# Fitting a minibinder to a Ruegeria Rap1a domain protein

The binder covered a largely helical surface of the Rap1a immunity protein domain-containing protein from an unclassified Ruegeria. Nonpolar side chains ran along this surface, with an arginine and a glutamate nearby.

Target sequence: MITRKTLISKLIFAATASFPQLSASQDFTSATVLDWDPVSQNALFQPSITMTNIVAMRTGEHDQIVTCINDWYGTEDQQAERHDEILRVLADYPEHHPQGIILAVIEKACGKF

The starting minibinder, 70 residues long: MTKEELIRILEEAPPEELFMAIFGELGAKNLEEFLDKLPPDIELDEETRERIIDIIERAGRELLREWRAQ

Predicted structure:
Amino acid sequence: MITRKTLISKLIFAATASFPQLSASQDFTSATVLDWDPVSQNALFQPSITMTNIVAMRTGEHDQIVTCINDWYGTEDQQAERHDEILRVLADYPEHHPQGIILAVIEKACGKF
Amino acid sequence: MTKEELIRILEEAPPEELFMAIFGELGAKNLEEFLDKLPPDIELDEETRERIIDIIERAGRELLREWRAQ
């Protein structure tokens, strides 16, 4: 059972604790994420992919892209493979914004919207 | 907490922090799961559900726009 205080604390502090440099920081690059442990890396990748899928779903006329992302990122084995692919691309572009790279990986796999 | 307090928290949170809290720390896999994780004393009629969904979707569009500009 989740109390009201616990939910509010999770919404306010969880993002800060997990991604202290995500807010207005200018230093957040692919190289930054490559230095994180795997748990922190996965905690960035999964929500970023989920957000992309939600936006594709809500903008309409992108049902093919949403279906593709669900198939591309659907199983636990696929998710691990996609995260490894993202890490390899991040290593190739260390000065780039990591979520821009994540978006590019999704668009290469499933199309632009 | 009341639904008005929840809406205010969601509207005021920076979009990046909002998404990482909901889909990262709370572990929701989609919007429906997030709504299911809300405290049961919050009464979610259809109007309130749609408003919450709209807030989250607008935050997502803002993030996506920012990511593409990088």
């Amino acid at each position: 059972m989740i109390t009201r205080k616990t939910l509010i604390s999770k919404l306010i502090f969880a993002a800060t604790a997990s991604f202290p440099q995500l807010s207005a920081s200018q230093d957040f690059t692919s190289a930054t994420v490559l230095d994180w442990d795997p748990v922190s890396q996965n905690a960035l990748f999964q929500p970023s992919i989920t957000m992309t899928n939600i936006v594709a779903m809500r903008t309409g006329e992108h049902d093919q892209i949403v279906t593709c992302i669900n198939d591309w990122y659907g199983t636990e084995d696929q998710q691990a493979e996609r995260h490894d692919e993202i890490l390899r691309v991040l290593a190739d572009y260390p000065e780039h914004h990591p979520q821009g790279i994540i978006l590019a990986v999704i668009e290469k796999a499933c199309g632009k919207f | 907490m009341t639904k008005e307090e929840l809406i205010r928290i969601l509207e005021e949170a920076p979009p990046e922090e909002l998404f990482m809290a909901i889909f990262g720390e709370l572990g929701a896999k989609n919007l429906e799961e997030f709504l299911d994780k809300l405290p049961p004393d919050i009464e979610l009629d259809e109007e309130t559900r749609e408003r919450i969904i709209d807030i989250i979707e607008r935050a997502g569009r803002e993030l996506l726009r920012e990511w593409r500009a990088q």

Binder helix 2 lay against target P47, T50, M51 and I54. Helix 4 reached from target R58, past V55, to Q99, L103, E107 and F113. Nothing was tested at the bench: all structures and effects on binding are model predictions. Each design was made from and compared with the working design, the best one so far.

## The aromatic contacts and their neighbours

The first design combined F23D in helix 2 with W67N in helix 4, and it scored far below the start. Binder F23 had rested on target P47, T50 and I54, and binder W67 on target S48, M51 and Q99. With small polar groups replacing both rings, the binder could not be placed reliably, probably because too much nonpolar contact was gone.

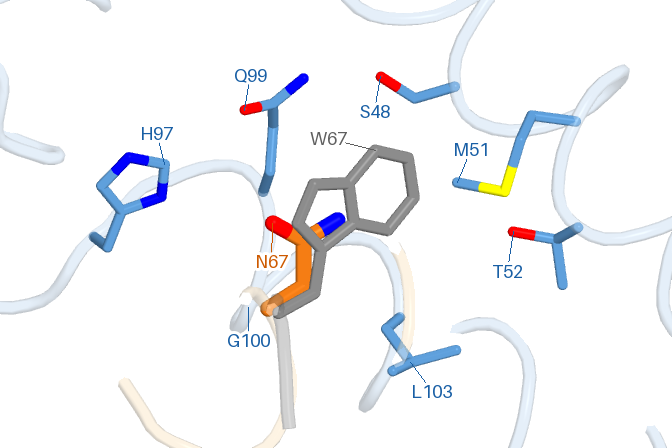
W67N is shown with the old side chain in gray, the new one in orange, and target residues including S48, M51 and Q99 in blue. Dashes in these pictures mark polar contacts in a single prediction; the description keeps to bonds found in a majority of the models.

E25A in helix 2, W67L and Q70R at the C-terminus were together predicted to impair binding. Alanine gave up a hydrogen bond to target S18 and contact with target A14. Leucine reached target H97 and Q99 but no longer S48 or M51, suggesting that it filled the tryptophan's space poorly. Binder residue 70 stayed against target H97.

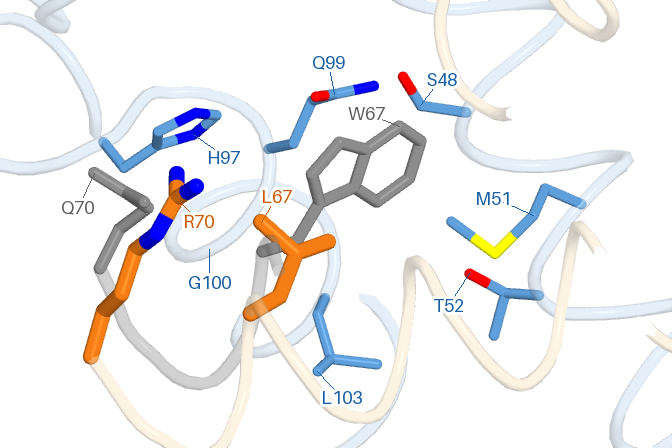
W67L and Q70R appear beside target S48, M51, H97 and Q99.

Pairing A21N in helix 2 with I53L in helix 4 gave a predicted gain, and this became the working design. Binder residue 21 moved from target L11 to A14, while residue 53 still only grazed target R58. Binder L31 picked up target M57 and binder L63 met target M51, although binder I9 and E25 lost their packing against target I8 and A14. Closer contact with the methionines may have outweighed those losses.

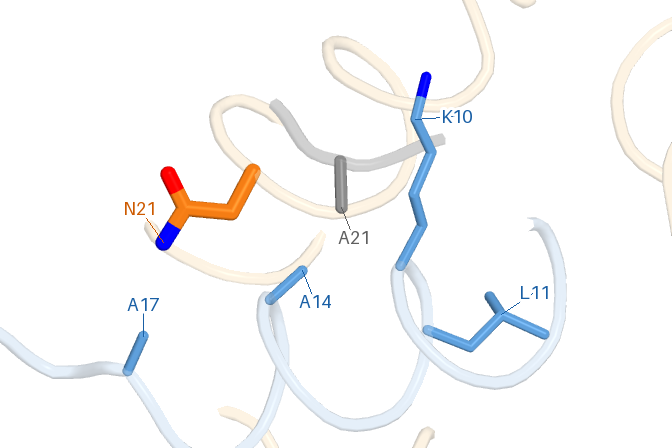
A21N is drawn with target K10, L11, A14 and A17.

With E50A and W67L, both in helix 4, the modelled interface deteriorated sharply. Alanine removed a salt bridge to target R58. Leucine retained target Q99 but again lost S48 and M51, and binder L31 came away from target M57. Either the missing charge or the missing ring could have been responsible.

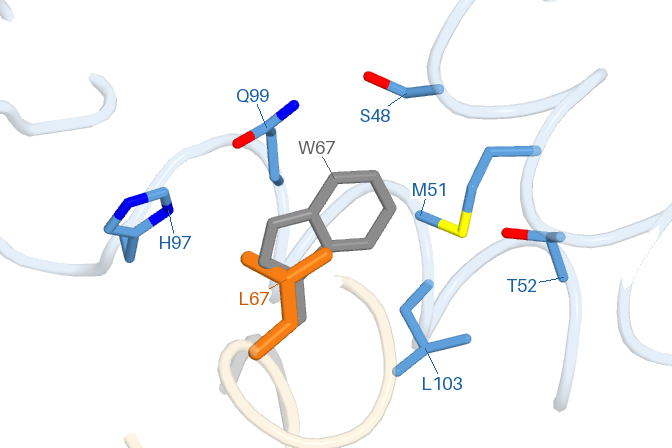
W67L is seen among target S48, M51, Q99 and L103.

## Around target P47 and M51

F19Q in helix 2 and F31's introduction in helix 3, written L31F, were predicted to improve binding, and both were carried forward. Binder Q19 kept the phenylalanine's contact with target M51 and added P47, whereas binder F31 only brushed target I54 and lost M57. Target M51 also changed partners, gaining binder F23 and I56 in place of L64 and W67. A slimmer, more flexible side chain at binder position 19 may have allowed this rearrangement, though neither substitution was tested alone.

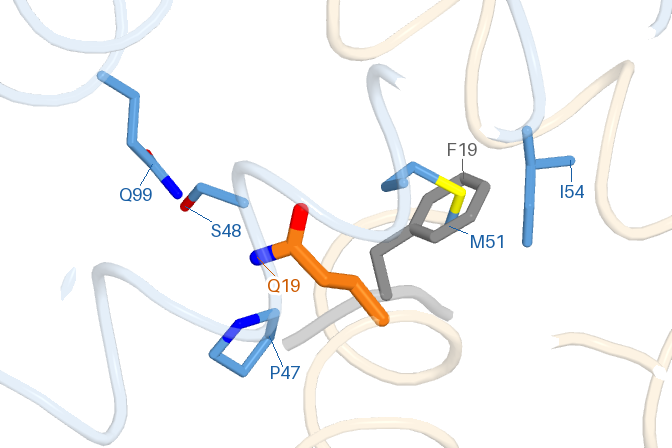
F19Q is shown near target P47, S48 and M51.

A design carrying Q19Y, the loop substitution P39Y and R61Q in helix 4 ranked far worse. Binder Y19 lost target P47, and target M51 returned to binder L64 and W67, leaving F23 and I56. That reversal supports the idea that a ring at position 19 favors the earlier arrangement. Binder F23 also lost target P47, binder Q61 lacked the arginine's hydrogen bond to target T59, and binder Y39 left target L7 to skim R4.

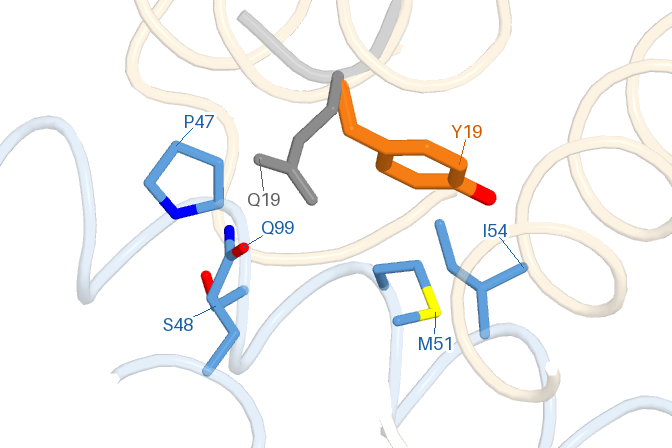
Q19Y appears with target P47, M51 and I54.

M20E and F23H in helix 2, together with R68M in helix 4, brought a large predicted loss and no dependable binding geometry. Binder M20 had touched target F19 and P47, and binder F23 had covered target P47, T50, M51 and I54, a patch likely to suit the more polar histidine less well. Binder R68 had lain on target L103, paired with target E107 and hydrogen-bonded to the backbone of target F113. Methionine cannot reproduce those polar interactions.

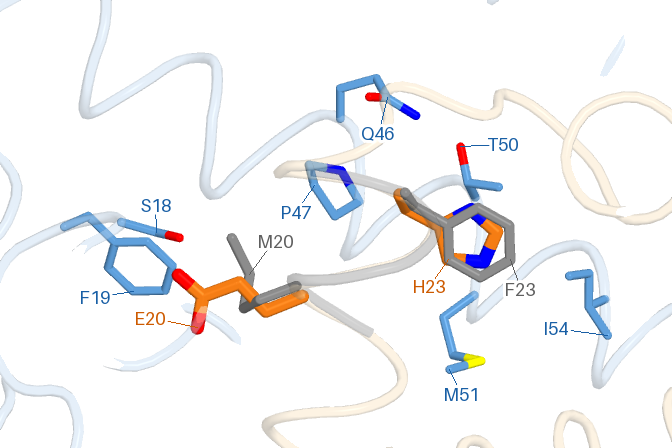
F23H and M20E are laid onto the earlier design's pose, beside target F19, P47, T50, M51 and I54.

## Helix 4 and the rim of the interface

N21E, L53Q and L64K produced a design that scored far below the working design, with its position on the target uncertain. In the working design, binder N21 now touched target A15. Along helix 4, L53 rested on target M57 and R58, and L64 sat among target T52, V55, L103 and F113. Burying a lysine's charge in such nonpolar surroundings is costly, which makes L64K a plausible cause.

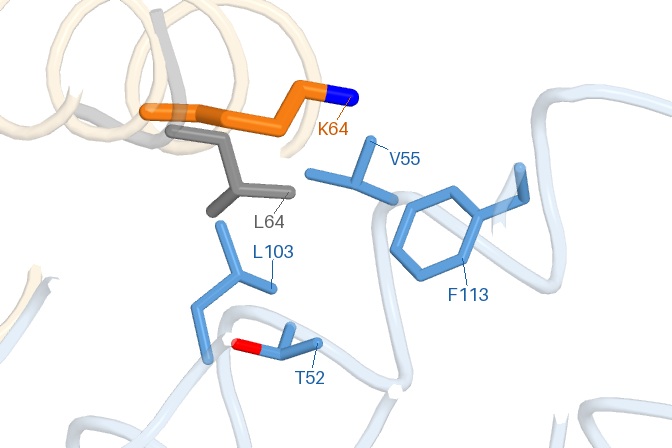
L64K is overlaid on the earlier design's pose among target T52, V55, L103 and F113.

The combination of L6K in helix 1, N21E and Q70R was predicted to impair binding severely, and no reliable complex emerged. The original residues had only modest roles: binder L6 grazed target L11, while N21 and Q70 touched target A15 and H97, respectively. These contacts do not explain so large an effect.

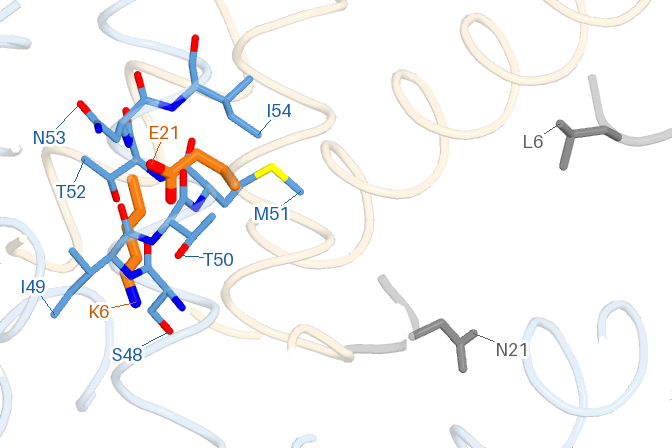
N21E and L6K are placed on the earlier design's pose, with target S48 through I54 drawn.

When the loop substitution L38M accompanied W67Y, the design ranked much worse and could not be positioned with confidence. Binder L38 had hardly reached target L7, but binder W67 had lain against target S48, Q99 and L103. Tyrosine is smaller than tryptophan and carries a hydroxyl, so being aromatic may not have been enough here.

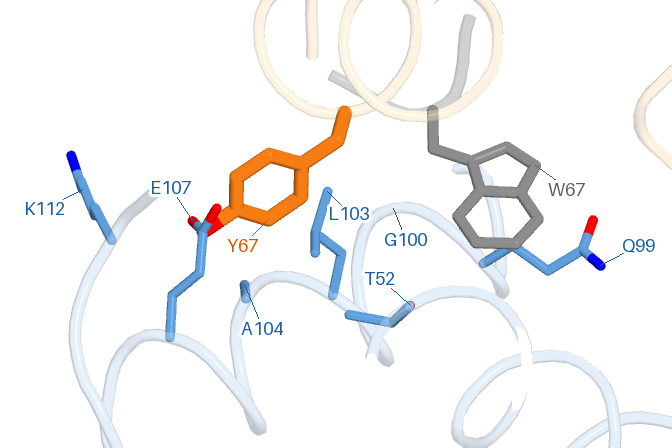
W67Y is superimposed on the earlier design's pose near target T52, Q99, G100 and L103.

L38D with E50P gave a steep predicted loss, leaving the binding mode unresolved. Binder E50 had formed a salt bridge with target R58, which proline cannot make, and proline can also distort a helix. Because binder L38 made so little contact with target L7, any harm from aspartate may have arisen within the binder's own fold.

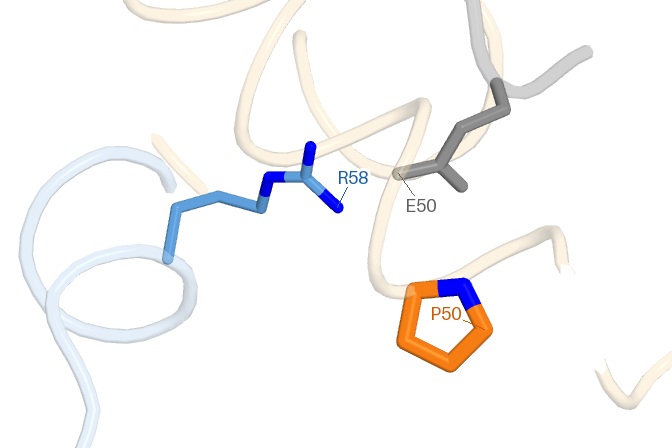
E50P is laid onto the earlier design's pose next to target R58.

F23M, D54L and W67Q together scored far below the working design and yielded no trustworthy placement. Leucine in helix 4 removed another acidic partner of target R58. The other substitutions took away the rings that had covered target P47 and I54 at one site and Q99 and L103 at the other. Flexible chains probably replaced those broad, flat surfaces poorly.

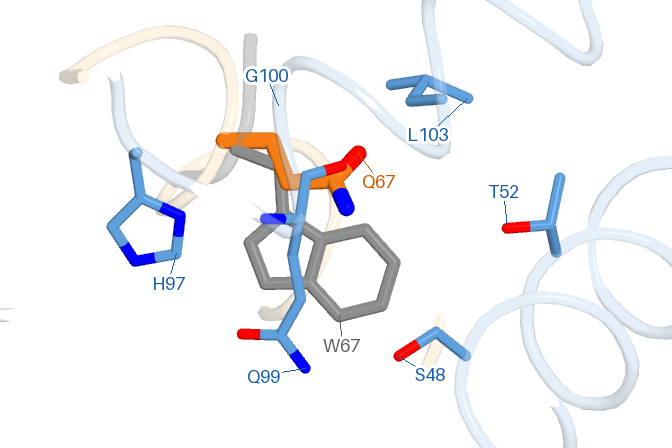
W67Q is overlaid on the earlier design's pose beside target S48, Q99 and L103.

Two helix 4 substitutions, L53V and R68I, were predicted to impair binding greatly, and the model found no convincing fit. Valine has less reach than the leucine that had met target M57 and R58. Isoleucine cannot make the arginine's bonds to target E107 and the F113 backbone. Both new residues also branch close to the backbone, which may have weakened the helix.

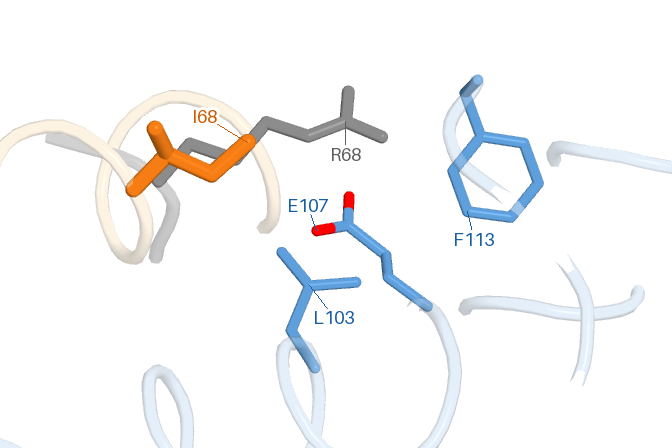
R68I is shown with target L103, E107 and F113.

With K29P in a loop and E57Q in helix 4, the modelled interface deteriorated. Binder Q57 touched target I54 and hydrogen-bonded to the backbone of target I54 and M57, but both its salt bridge and that of binder D54 to target R58 disappeared. Binder residue 29 went from skimming target Q46 and T50 to resting on Y73. New helix 2 contacts with target L44, S48 and M51 apparently did not compensate, especially as binder F23 lost target P47 and binder R61 lost target V55.

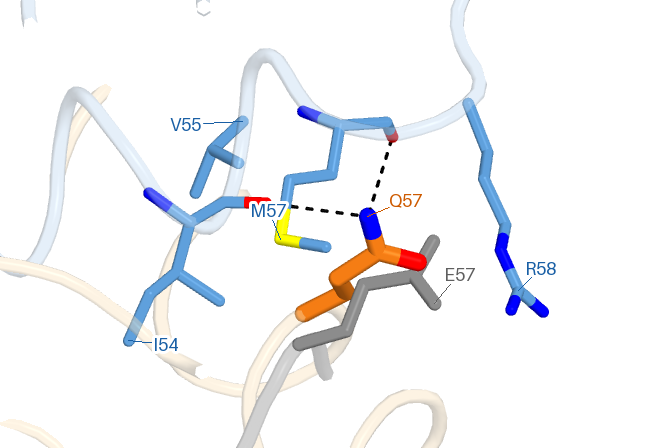
E57Q appears alongside target I54, V55, M57 and R58.

## Helix 2 and the target's N-terminal stretch

A13M in a loop, with E16Q and M20E in helix 2, scored above the working design and replaced it. Binder residue 13 had no consistent target contact before or after, and binder Q16 only just reached target L22. Binder E20 kept target F19 but lost P47. The contacts offer no clear reason for the gain. They do show that glutamate could be accommodated at position 20, which points toward F23H or R68M in the earlier design containing M20E.

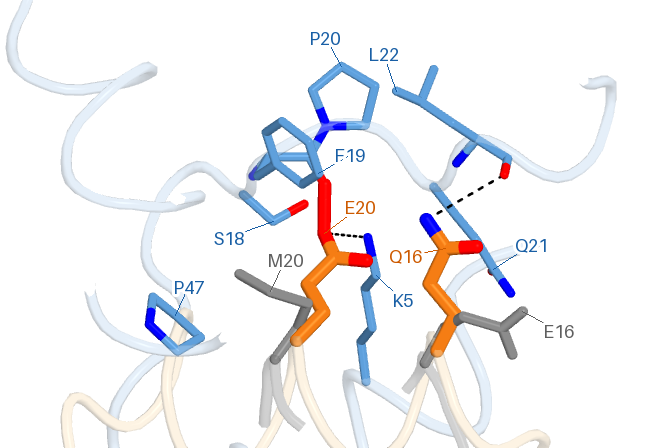
M20E and E16Q are drawn near target F19, L22 and P47.

F23L and E25Y, both in helix 2, led to a predicted loss. Leucine held on to target T50, M51 and I54 and made a backbone hydrogen bond to Q46, but it lost target P47. Tyrosine settled on target L11, whereas the glutamate had grazed target A14 and S18. The binder shifted, bringing its A28, K29 and F31 against target T50, G74 and I54, so the added contacts may have reflected a different, poorer fit.

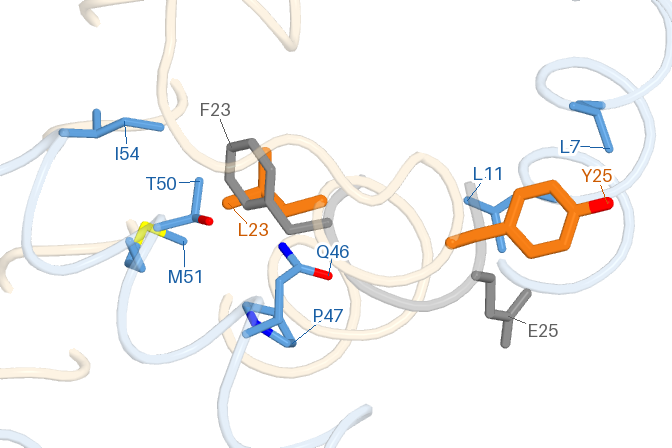
F23L and E25Y are seen with target L11, Q46, P47, T50, M51 and I54.

The design with Q16W and P39Y ranked worse. Binder W16 lay against target F19 and L22, where glutamine had only brushed L22. Binder Y39 reached target R4, while the loop proline had lacked a stable partner. These added contacts leave the result unexplained, although losing proline may have loosened the loop.

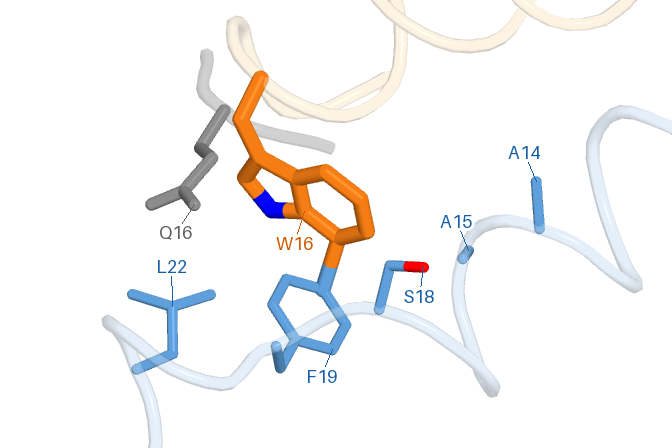
Q16W is shown beside target S18, F19 and L22.

## The interface as a whole

The best design carried A13M, E16Q, F19Q, M20E, A21N, L31F and I53L. It ranked far better than the start, and its interface was predicted with confidence.

Final sequence: MTKEELIRILEEMPPQELQENIFGELGAKNFEEFLDKLPPDIELDEETRERILDIIERAGRELLREWRAQ

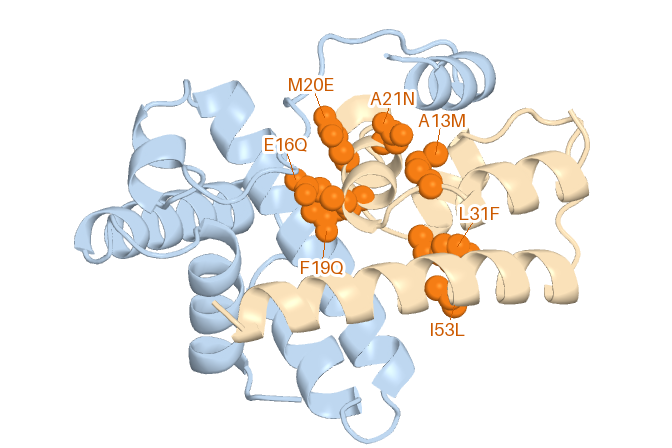
The whole final complex is shown with the target in pale blue, the binder in pale orange, and side chains that differ from the start as orange spheres.

The predictions favor a binder with phenylalanine at 23 over target P47, T50, M51 and I54, and tryptophan at 67 against target S48, Q99 and L103, hydrogen-bonded to Q99. They also favor aliphatic side chains along helix 4: binder L53, I56 and L63 covered target M57, I54 and M51, and binder L64 sat among target T52, V55, L103 and F113. At binder position 19, designs with glutamine were preferred to those with a ring.

Around this core, the predictions favor complementary charges. Binder E50, D54 and E57 surrounded target R58, binder R68 paired with target E107, and binder R61 hydrogen-bonded to target T59.

Since substitutions always came in groups, advice on any single position remains an inference. With that limit, the predictions argue against replacing the rings at binder positions 23 and 67, putting a charge at 64, removing the partners of target R58 and E107, or adding bulky aromatics at rim positions 16, 25 and 39 simply to touch more of the target.